# A minibinder against a DUF985 domain-containing protein

The starting design was a helical minibinder of 63 residues, modelled against a DUF985 domain-containing protein from Gammaproteobacteria. The structures described here were computed, and so was every effect on binding; none was measured.

Target sequence: MTDPLPPTPACSARQLLTALNLEPHTEGGYYRRTFQTDQRPMLASAGGQRYLMTSIYYLLTGDSPIGHFHLNQSDILHYFHLGDALEYCLVYPDGRLETRVMGSDVLAGQCLQLHVPGGVWKASRLLPGAAGYGLISEAVCPGFDYADMQLGCKRQLSERFPRHAKLFERLCQS

Starting binder sequence: METAEERLDRFLEFLKKNYPDVYGSITSDDEDAQDAVIDRYLKVFSKKGASIFEEYLKRRRAQ

Modelled complex:
């Protein structure tokens, strides 16, 4: 009995939740704000003051595998860190659907970085894999505020974009 | 630490809950359906993304 030991397993989802102090997100998954531009002037907007930039960790897991459809007014850069790949579905104002896969396999066409413009409906989901989670960061400019975000309603989105009704059935929270 | 068997069980439960059509195909006795799942994931995601499916099938087919 001299078989080599398997490689040391990656961190579990539970270990990441604890180590990164992540909390449930309203859209699904888990998050924690890690940065805001405290040392810079805030932006004035119609909805109030905003940091110039904010950033979070965001984690999808087997028990919470969907970041449900939502709209942000800000631009968001997403950065893949580790775990299983994540599928992003983007529905543009003209109804065009774009599907992107974030993950570590760059040579297979997965992206490590993804820009989602303000005004684009976005959902994400954990793809099958060995880790059972996927971890990213999001940088948001202007900085995130719940007043700038809108959760998707499957009925309203299906009325506006009827070609994607099945997608909204799967990936809207309500 | 999670064993290989525990990882496969967790993977199957995840598929059953979140990707039931994929679960039905990969757990069926229909080798064409099994292979189609593998081929789909190879084209869309990568060999790394397909490897857990291949591990499951290898163990099942050795039965």
């Amino acid at each position: 009995m001299t078989d080599p030991l398997p490689p040391t397993p990656a961190c579990s989802a539970r270990q990441l939740l604890t180590a990164l102090n992540l909390e449930p997100h309203t859209e699904g998954g888990y998050y924690r704000r890690t940065f805001q531009t405290d040392q810079r002037p805030m932006l004035a907007s119609a909805g109030g003051q905003r940091y110039l930039m904010t950033s979070i960790y965001y984690l999808l897991t087997g028990d919470s595998p969907i970041g449900h459809f939502h709209l942000n007014q800000s631009d968001i850069l997403h950065y893949f860190h580790l775990g299983d790949a994540l599928e992003y579905c983007l529905v543009y104002p003209d109804g065009r659907l774009e599907t992107r896969v974030m993950g570590s396999d760059v040579l297979a066409g997965q992206c490590l970085q993804l820009h989602v413009p303000g005004g684009v409906w976005k959902a994400s989901r954990l793809l099958p894999g060995a880790a059972g989670y996927g971890l990213i960061s999001e940088a948001v400019c202007p900085g995130f505020d719940y007043a700038d975000m809108q959760l998707g309603c499957k009925r309203q989105l299906s009325e506006r974009f009827p070609r994607h009704a099945k997608l909204f059935e799967r990936l809207c929270q309500s | 630490m999670e064993t290989a068997e525990e990882r496969l069980d967790r993977f199957l439960e995840f598929l059953k809950k979140n990707y039931p059509d994929v679960y039905g195909s990969i757990t069926s006795d229909d080798e064409d359906a099994q292979d189609a799942v593998i081929d789909r994931y190879l084209k869309v995601f990568s060999k790394k993304g397909a490897s857990i499916f291949e591990e499951y099938l290898k163990r099942r087919r050795a039965q």

The binder sat mainly over target residues R125 to A131, where a strand runs out into a loop. Binder residues F11, F14, L15, Y19, Y41 and F53 gathered around the target's P128, and Y19 also made a hydrogen bond to the backbone of L126. Further along the loop, binder R7 and I52 rested against A130, while R10 hydrogen-bonded to the backbone of A130 and A131. To one side, binder F45 lay against target V101 and L127, and binder S46 met target D105.

## F45→I

As a result of F45→I, predicted affinity increased. In the binder's third helix, the phenylalanine had touched target V101 and L127, with its backbone hydrogen-bonded to Q110. Isoleucine gave up V101 but kept the rest. The neighbouring binder residue V44 now reached L127, while binder F14 lost touch with target P65. The smaller side chain may have let the helix settle more closely around L127. This variant became the best design so far.

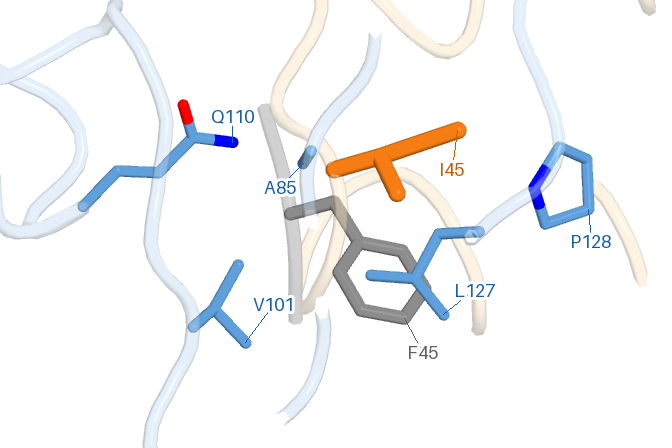
F45→I beside target V101, Q110 and L127, with the old side chain in gray, the new one in orange and target residues in blue. The close-ups each come from a single predicted structure, whose polar contacts are dashed; the text goes by what most predictions agree on, which may be fewer bonds.

## V44→A

The predicted affinity class for V44→A was compromised. Valine, also in the third helix, had lain against target L127, and alanine fell short of it. A backbone hydrogen bond to target Q110 shifted from binder residue 45 to 44, so the net loss appeared to be nonpolar cover for L127. Valine was kept.

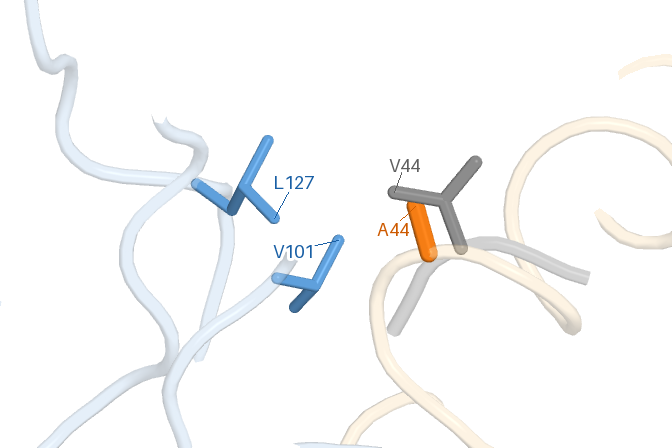
V44→A near target V101 and L127.

## F14→Y

F14→Y made modelled binding much weaker. From the binder's first helix, the phenylalanine ring had spanned target G62, L126, L127 and P128. The tyrosine variant could not be placed confidently on the target. Its added hydroxyl may have lacked room or a hydrogen-bonding partner on this largely nonpolar surface.

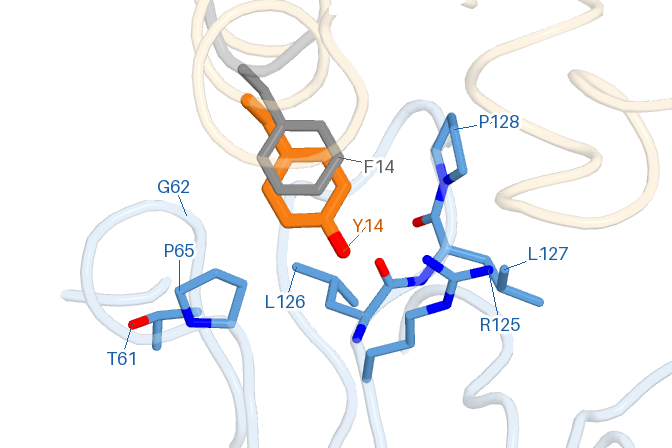
F14→Y, laid onto the earlier design's pose, with target G62, P65 and L126 to P128.

## K48→E

Introduced into this binder, K48→E was a large setback for predicted binding. The lysine, in the fourth helix, had only grazed target D105, and glutamate instead brushed P6. Binder F14 regained target P65, but the S46–D105 and I45–Q110 hydrogen bonds disappeared, as did R7's contact with A130. Reversing a positive charge near an aspartate plausibly pushed this edge of the binder away.

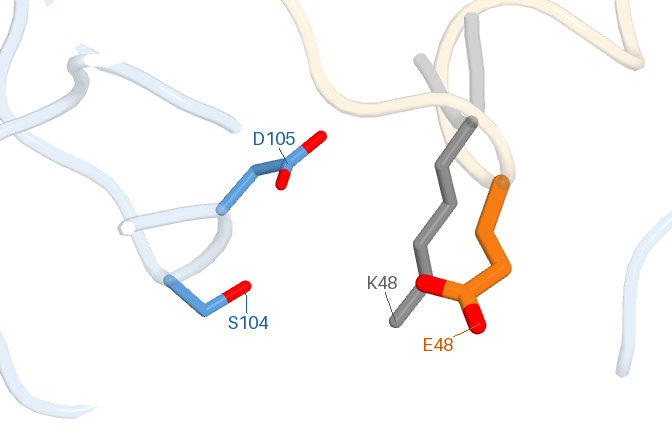
K48→E near target S104 and D105.

## R10→W

As a result of R10→W, computed affinity fell sharply. The arginine, in the first helix, had hydrogen-bonded to the backbone of target A130 and A131. With tryptophan, no reliable binding arrangement emerged. Arginine carries several donor groups on a long, flexible arm, which a rigid indole probably could not imitate.

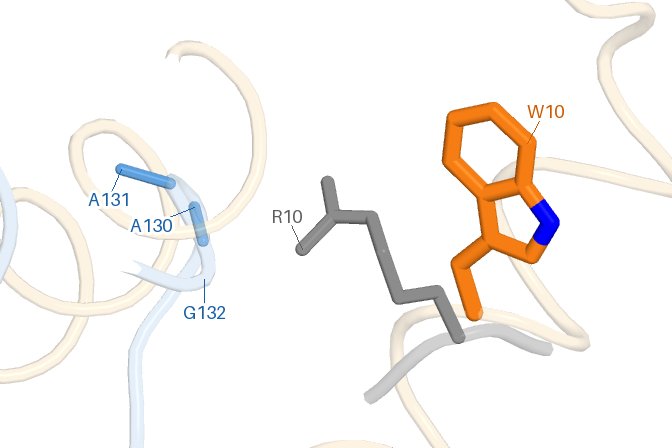
R10→W, laid onto the earlier design's pose, with target A130, A131 and G132.

## S46→N

For S46→N, the predicted affinity class was compromised. Serine, in the loop between the third and fourth helices, had both touched and hydrogen-bonded to target D105. Asparagine stayed in contact but lost the bond. Although its amide can donate hydrogen bonds, the short hydroxyl seemed better placed for this aspartate.

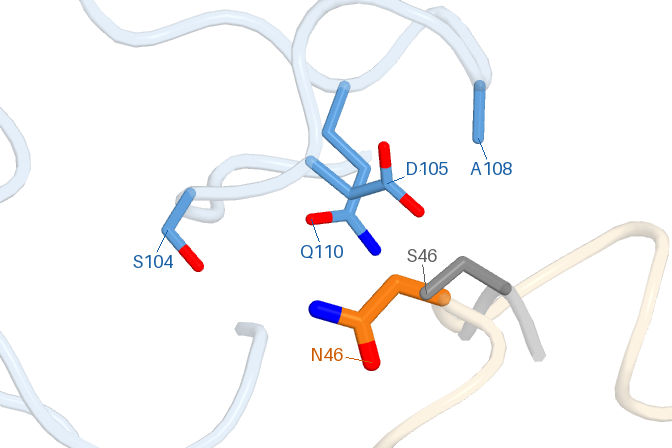
S46→N among target S104, D105, A108 and Q110.

## R10→N

R10→N made predicted binding far weaker. Arginine's bonds to the backbone of target A130 and A131 were lost, and asparagine made no lasting contact in their place. The R7–A130 contact and I45–Q110 hydrogen bond went too. Together with the tryptophan variant, this suggested that a donor group needed arginine's reach and flexibility to be useful here.

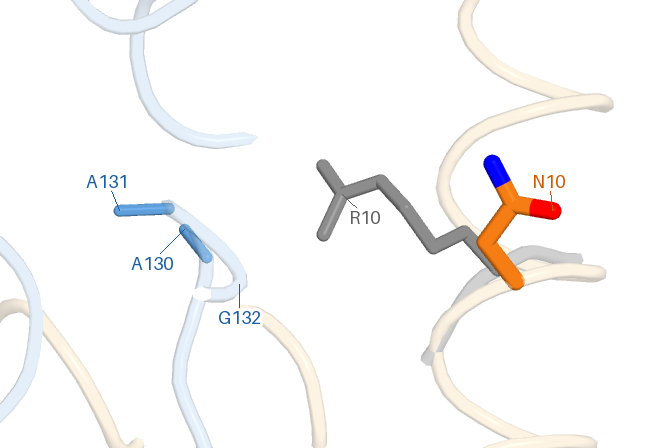
R10→N near target A130, A131 and G132.

## F14→L

Introduced into this binder, F14→L was a major setback for modelled binding. The ring's contacts with target G62 and L126 to P128 gave way to an uncertain placement of the whole binder. Leucine is hydrophobic but smaller and branched. Since tyrosine had also fared badly, the site appeared to need a flat ring without a polar tip.

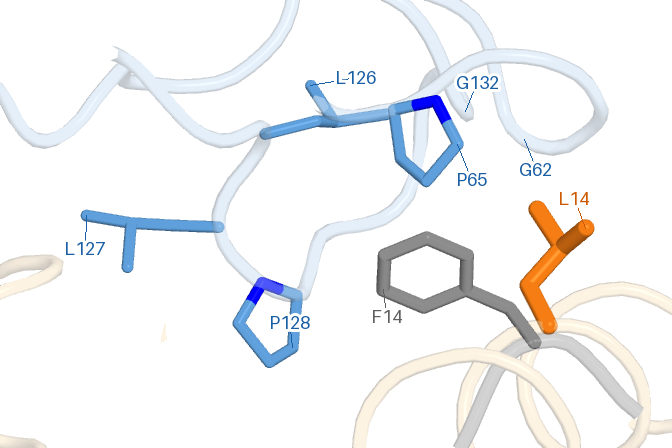
F14→L with target G62, P65, L126 to P128 and G132.

## I52→T

As a result of I52→T, predicted affinity dropped steeply. Isoleucine, in the fourth helix, had rested on target G129 and A130, and the threonine variant had no dependable position on the target. Glycine and alanine offer little side chain, so a snug fit probably relied on the binder's bulk. Threonine keeps the branching but is shorter and more polar.

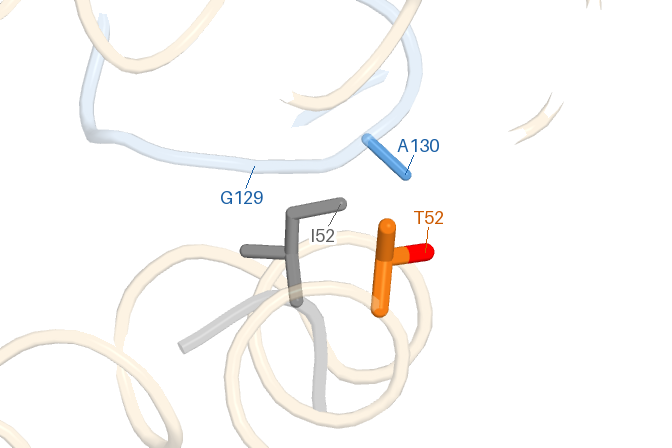
I52→T, laid onto the earlier design's pose, with target G129 and A130.

## Y41→L

The predicted affinity class for Y41→L was improved. The tyrosine, in the third helix, had touched target P128, whereas leucine made no consistent contact with the target. The contacts therefore did not explain the gain, though removing a bulky ring may have eased crowding around the proline. This variant, carrying F45→I and Y41→L, became the best design so far.

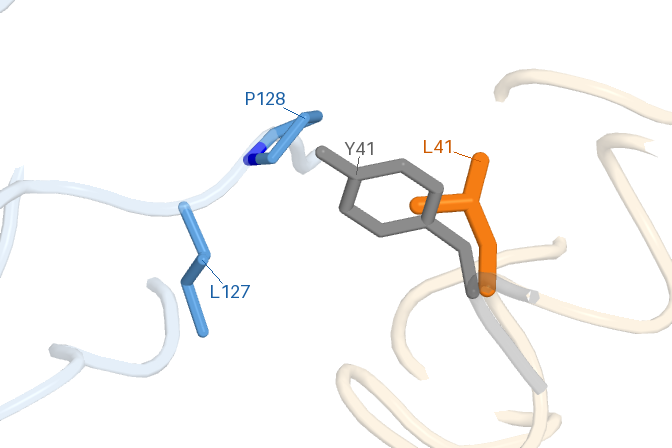
Y41→L near target L127 and P128.

## K48→T

K48→T made computed binding much weaker. In the design containing L41, the lysine hydrogen-bonded to target S104, while threonine did not reliably reach the target. As both a neutral and an acidic replacement had fared poorly, lysine's length and positive charge together seemed suited to S104 and the adjacent D105.

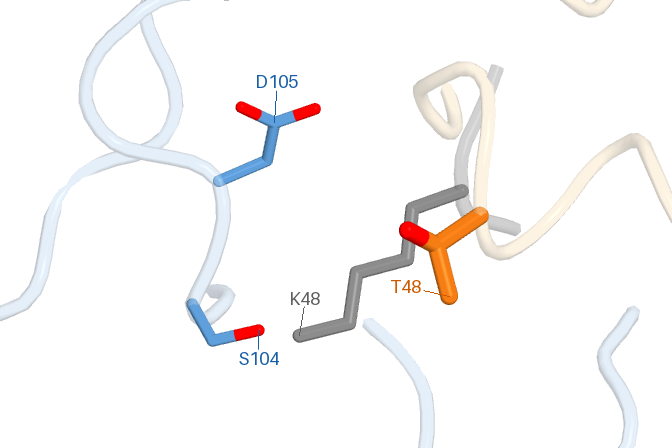
K48→T near target S104 and D105.

## I52→L

Introduced into this binder, I52→L was a large setback for predicted binding. Leucine kept isoleucine's contact with target A130 but exchanged G129 for P6. Binder R7 left A130 and hydrogen-bonded to the backbone of P6, and binder F11 pressed onto P128. Meanwhile, R10 lost its bonds to A130 and A131. Moving a branch point without changing size apparently shifted the binder enough to break that polar anchor.

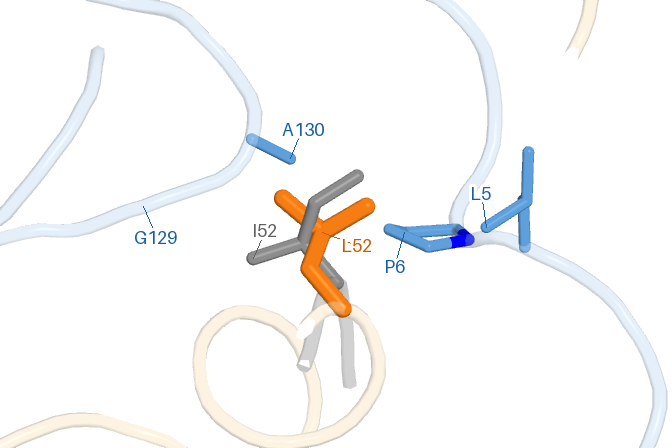
I52→L with target L5, P6, G129 and A130.

## Y19→D

As a result of Y19→D, modelled affinity decreased greatly. From the loop after the first helix, tyrosine had lain against target R125, L127 and P128 and hydrogen-bonded to the backbone of L126. The aspartate variant could not be positioned with confidence. A negative charge might seem attractive near R125, but this short side chain probably replaced neither the ring's surface nor its hydrogen bond.

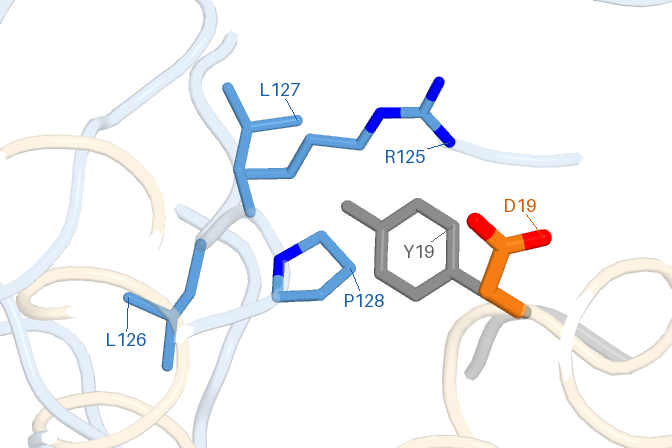
Y19→D, laid onto the earlier design's pose, with target R125 to P128.

## I52→S

The predicted affinity class for I52→S was severely compromised. Serine removed most of the bulk that had covered target G129 and A130, and no trustworthy complex was found. Taken with threonine and leucine, it suggested that the position depended on both isoleucine's nonpolar volume and its shape.

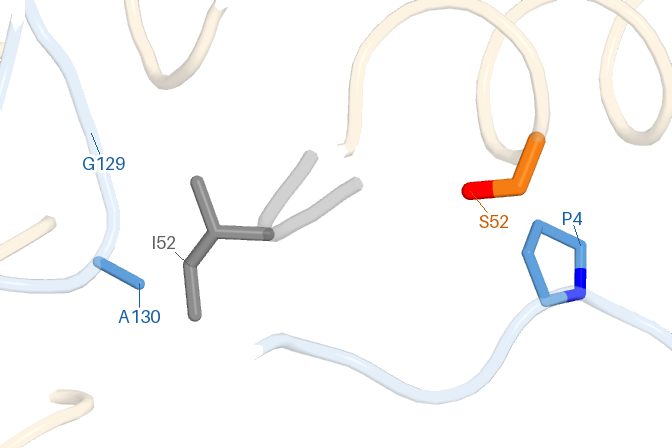
I52→S, laid onto the earlier design's pose, with target P4, G129 and A130.

## F11→L

F11→L made little difference to predicted binding. In the best design so far, this first-helix phenylalanine only skimmed target P128 and G129. Leucine sat more firmly on both, and binder F14 picked up target P65. However, R10 lost its bond to A131 and I52 lost G129. The gains and losses may have cancelled, and the change was not carried forward.

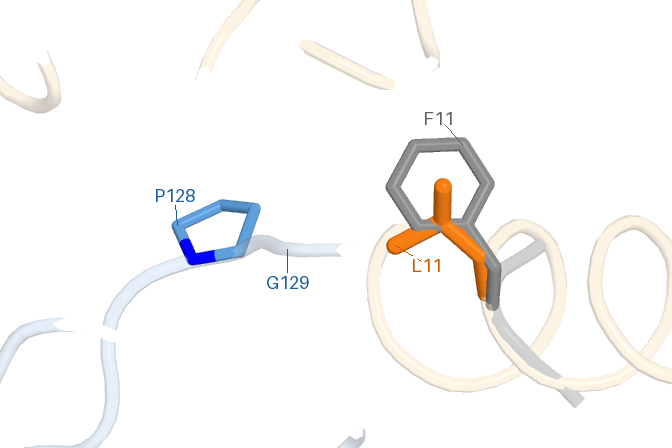
F11→L beside target P128 and G129.

## F11→Y

Introduced into this binder, F11→Y was a severe setback for computed binding. Phenylalanine's light touch on target P128 and G129 hardly explained why the tyrosine variant had no convincing placement. Because leucine had been tolerated, the added hydroxyl was the likely cause, perhaps through crowding at the interface or within the binder.

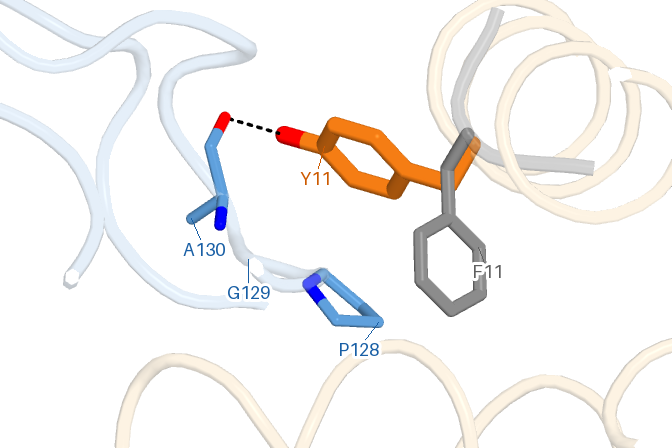
F11→Y near target P128, G129 and A130.

## Y19→L

As a result of Y19→L, predicted affinity fell markedly. Tyrosine had covered target R125, L127 and P128 while bonding to the L126 backbone, and with leucine the binder's position became uncertain. Neither charge nor hydrophobicity alone had replaced tyrosine, which suggested a need for its ring, its hydroxyl or both.

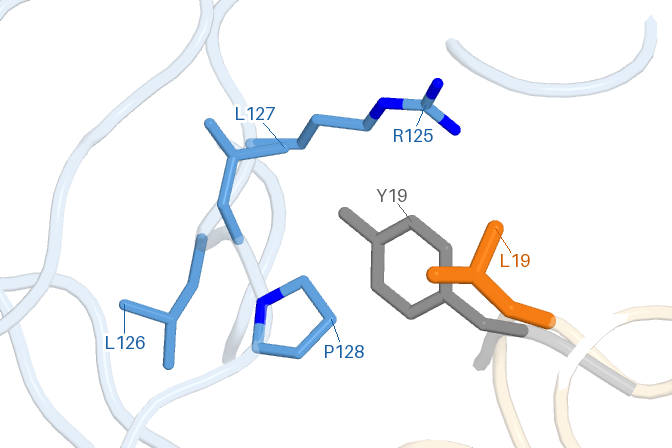
Y19→L, laid onto the earlier design's pose, with target R125 to P128.

## F14→L alongside L41

The predicted affinity class for F14→L, now made in the design containing L41, was again heavily compromised. Without the ring over target G62 and L126 to P128, the binder once more lacked a well-defined position. The change at residue 41 had evidently not relaxed the need for phenylalanine.

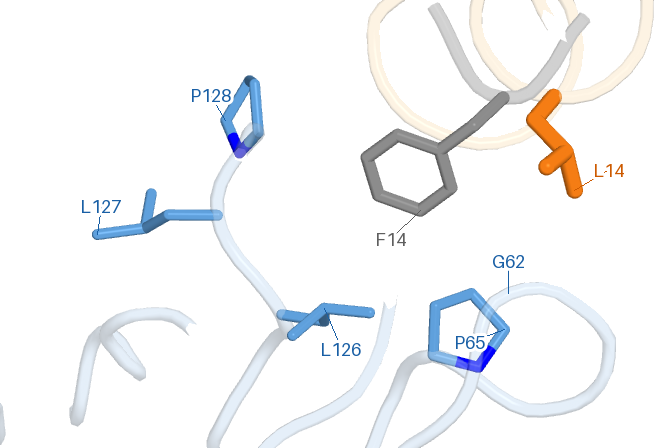
F14→L, laid onto the earlier design's pose, with target G62, P65 and L126 to P128.

## What the target wants from a binder

The best design overall carried F45→I and Y41→L. It was predicted to bind far better than the starting design, with a confidently modelled interface.

Final binder sequence: METAEERLDRFLEFLKKNYPDVYGSITSDDEDAQDAVIDRLLKVISKKGASIFEEYLKRRRAQ

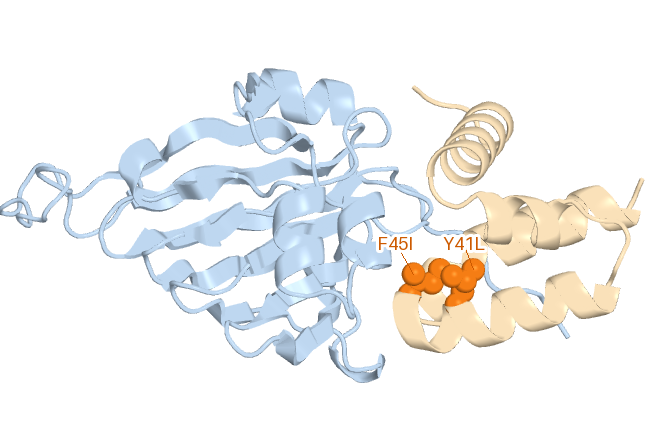
The final complex, with the target in pale blue, the binder in pale orange and the side chains that differ from the start as orange spheres.

The predictions favored a closely shaped, mostly nonpolar surface around target L126 to A130. On the binder, that meant phenylalanine at 14 over G62 and L126 to P128, tyrosine at 19 against the end of the strand, and isoleucine at 52 on G129 and A130. Valine at 44 and isoleucine at 45 suited L127. Smaller aliphatic residues were preferred to the original rings at 41 and 45, and position 11 accepted either phenylalanine or leucine.

Around this patch, the predictions favored hydrogen-bond donors of the appropriate length: a long arginine at 10 for the backbone of target A130 and A131, a short serine at 46 for D105, and lysine at 48 for S104. The final model also placed binder R7 on A130, L15 and F53 on P128, and E55 on P6, with a salt bridge from K58 to target D3, but these positions were not varied.

The changes to avoid, by these predictions, were adding a hydroxyl to the rings at 11 or 14, removing the rings at 14 or 19, shrinking residue 44, shrinking or reshaping residue 52, replacing the donors at 10, 46 or 48, and placing an acidic side chain near the target's D105.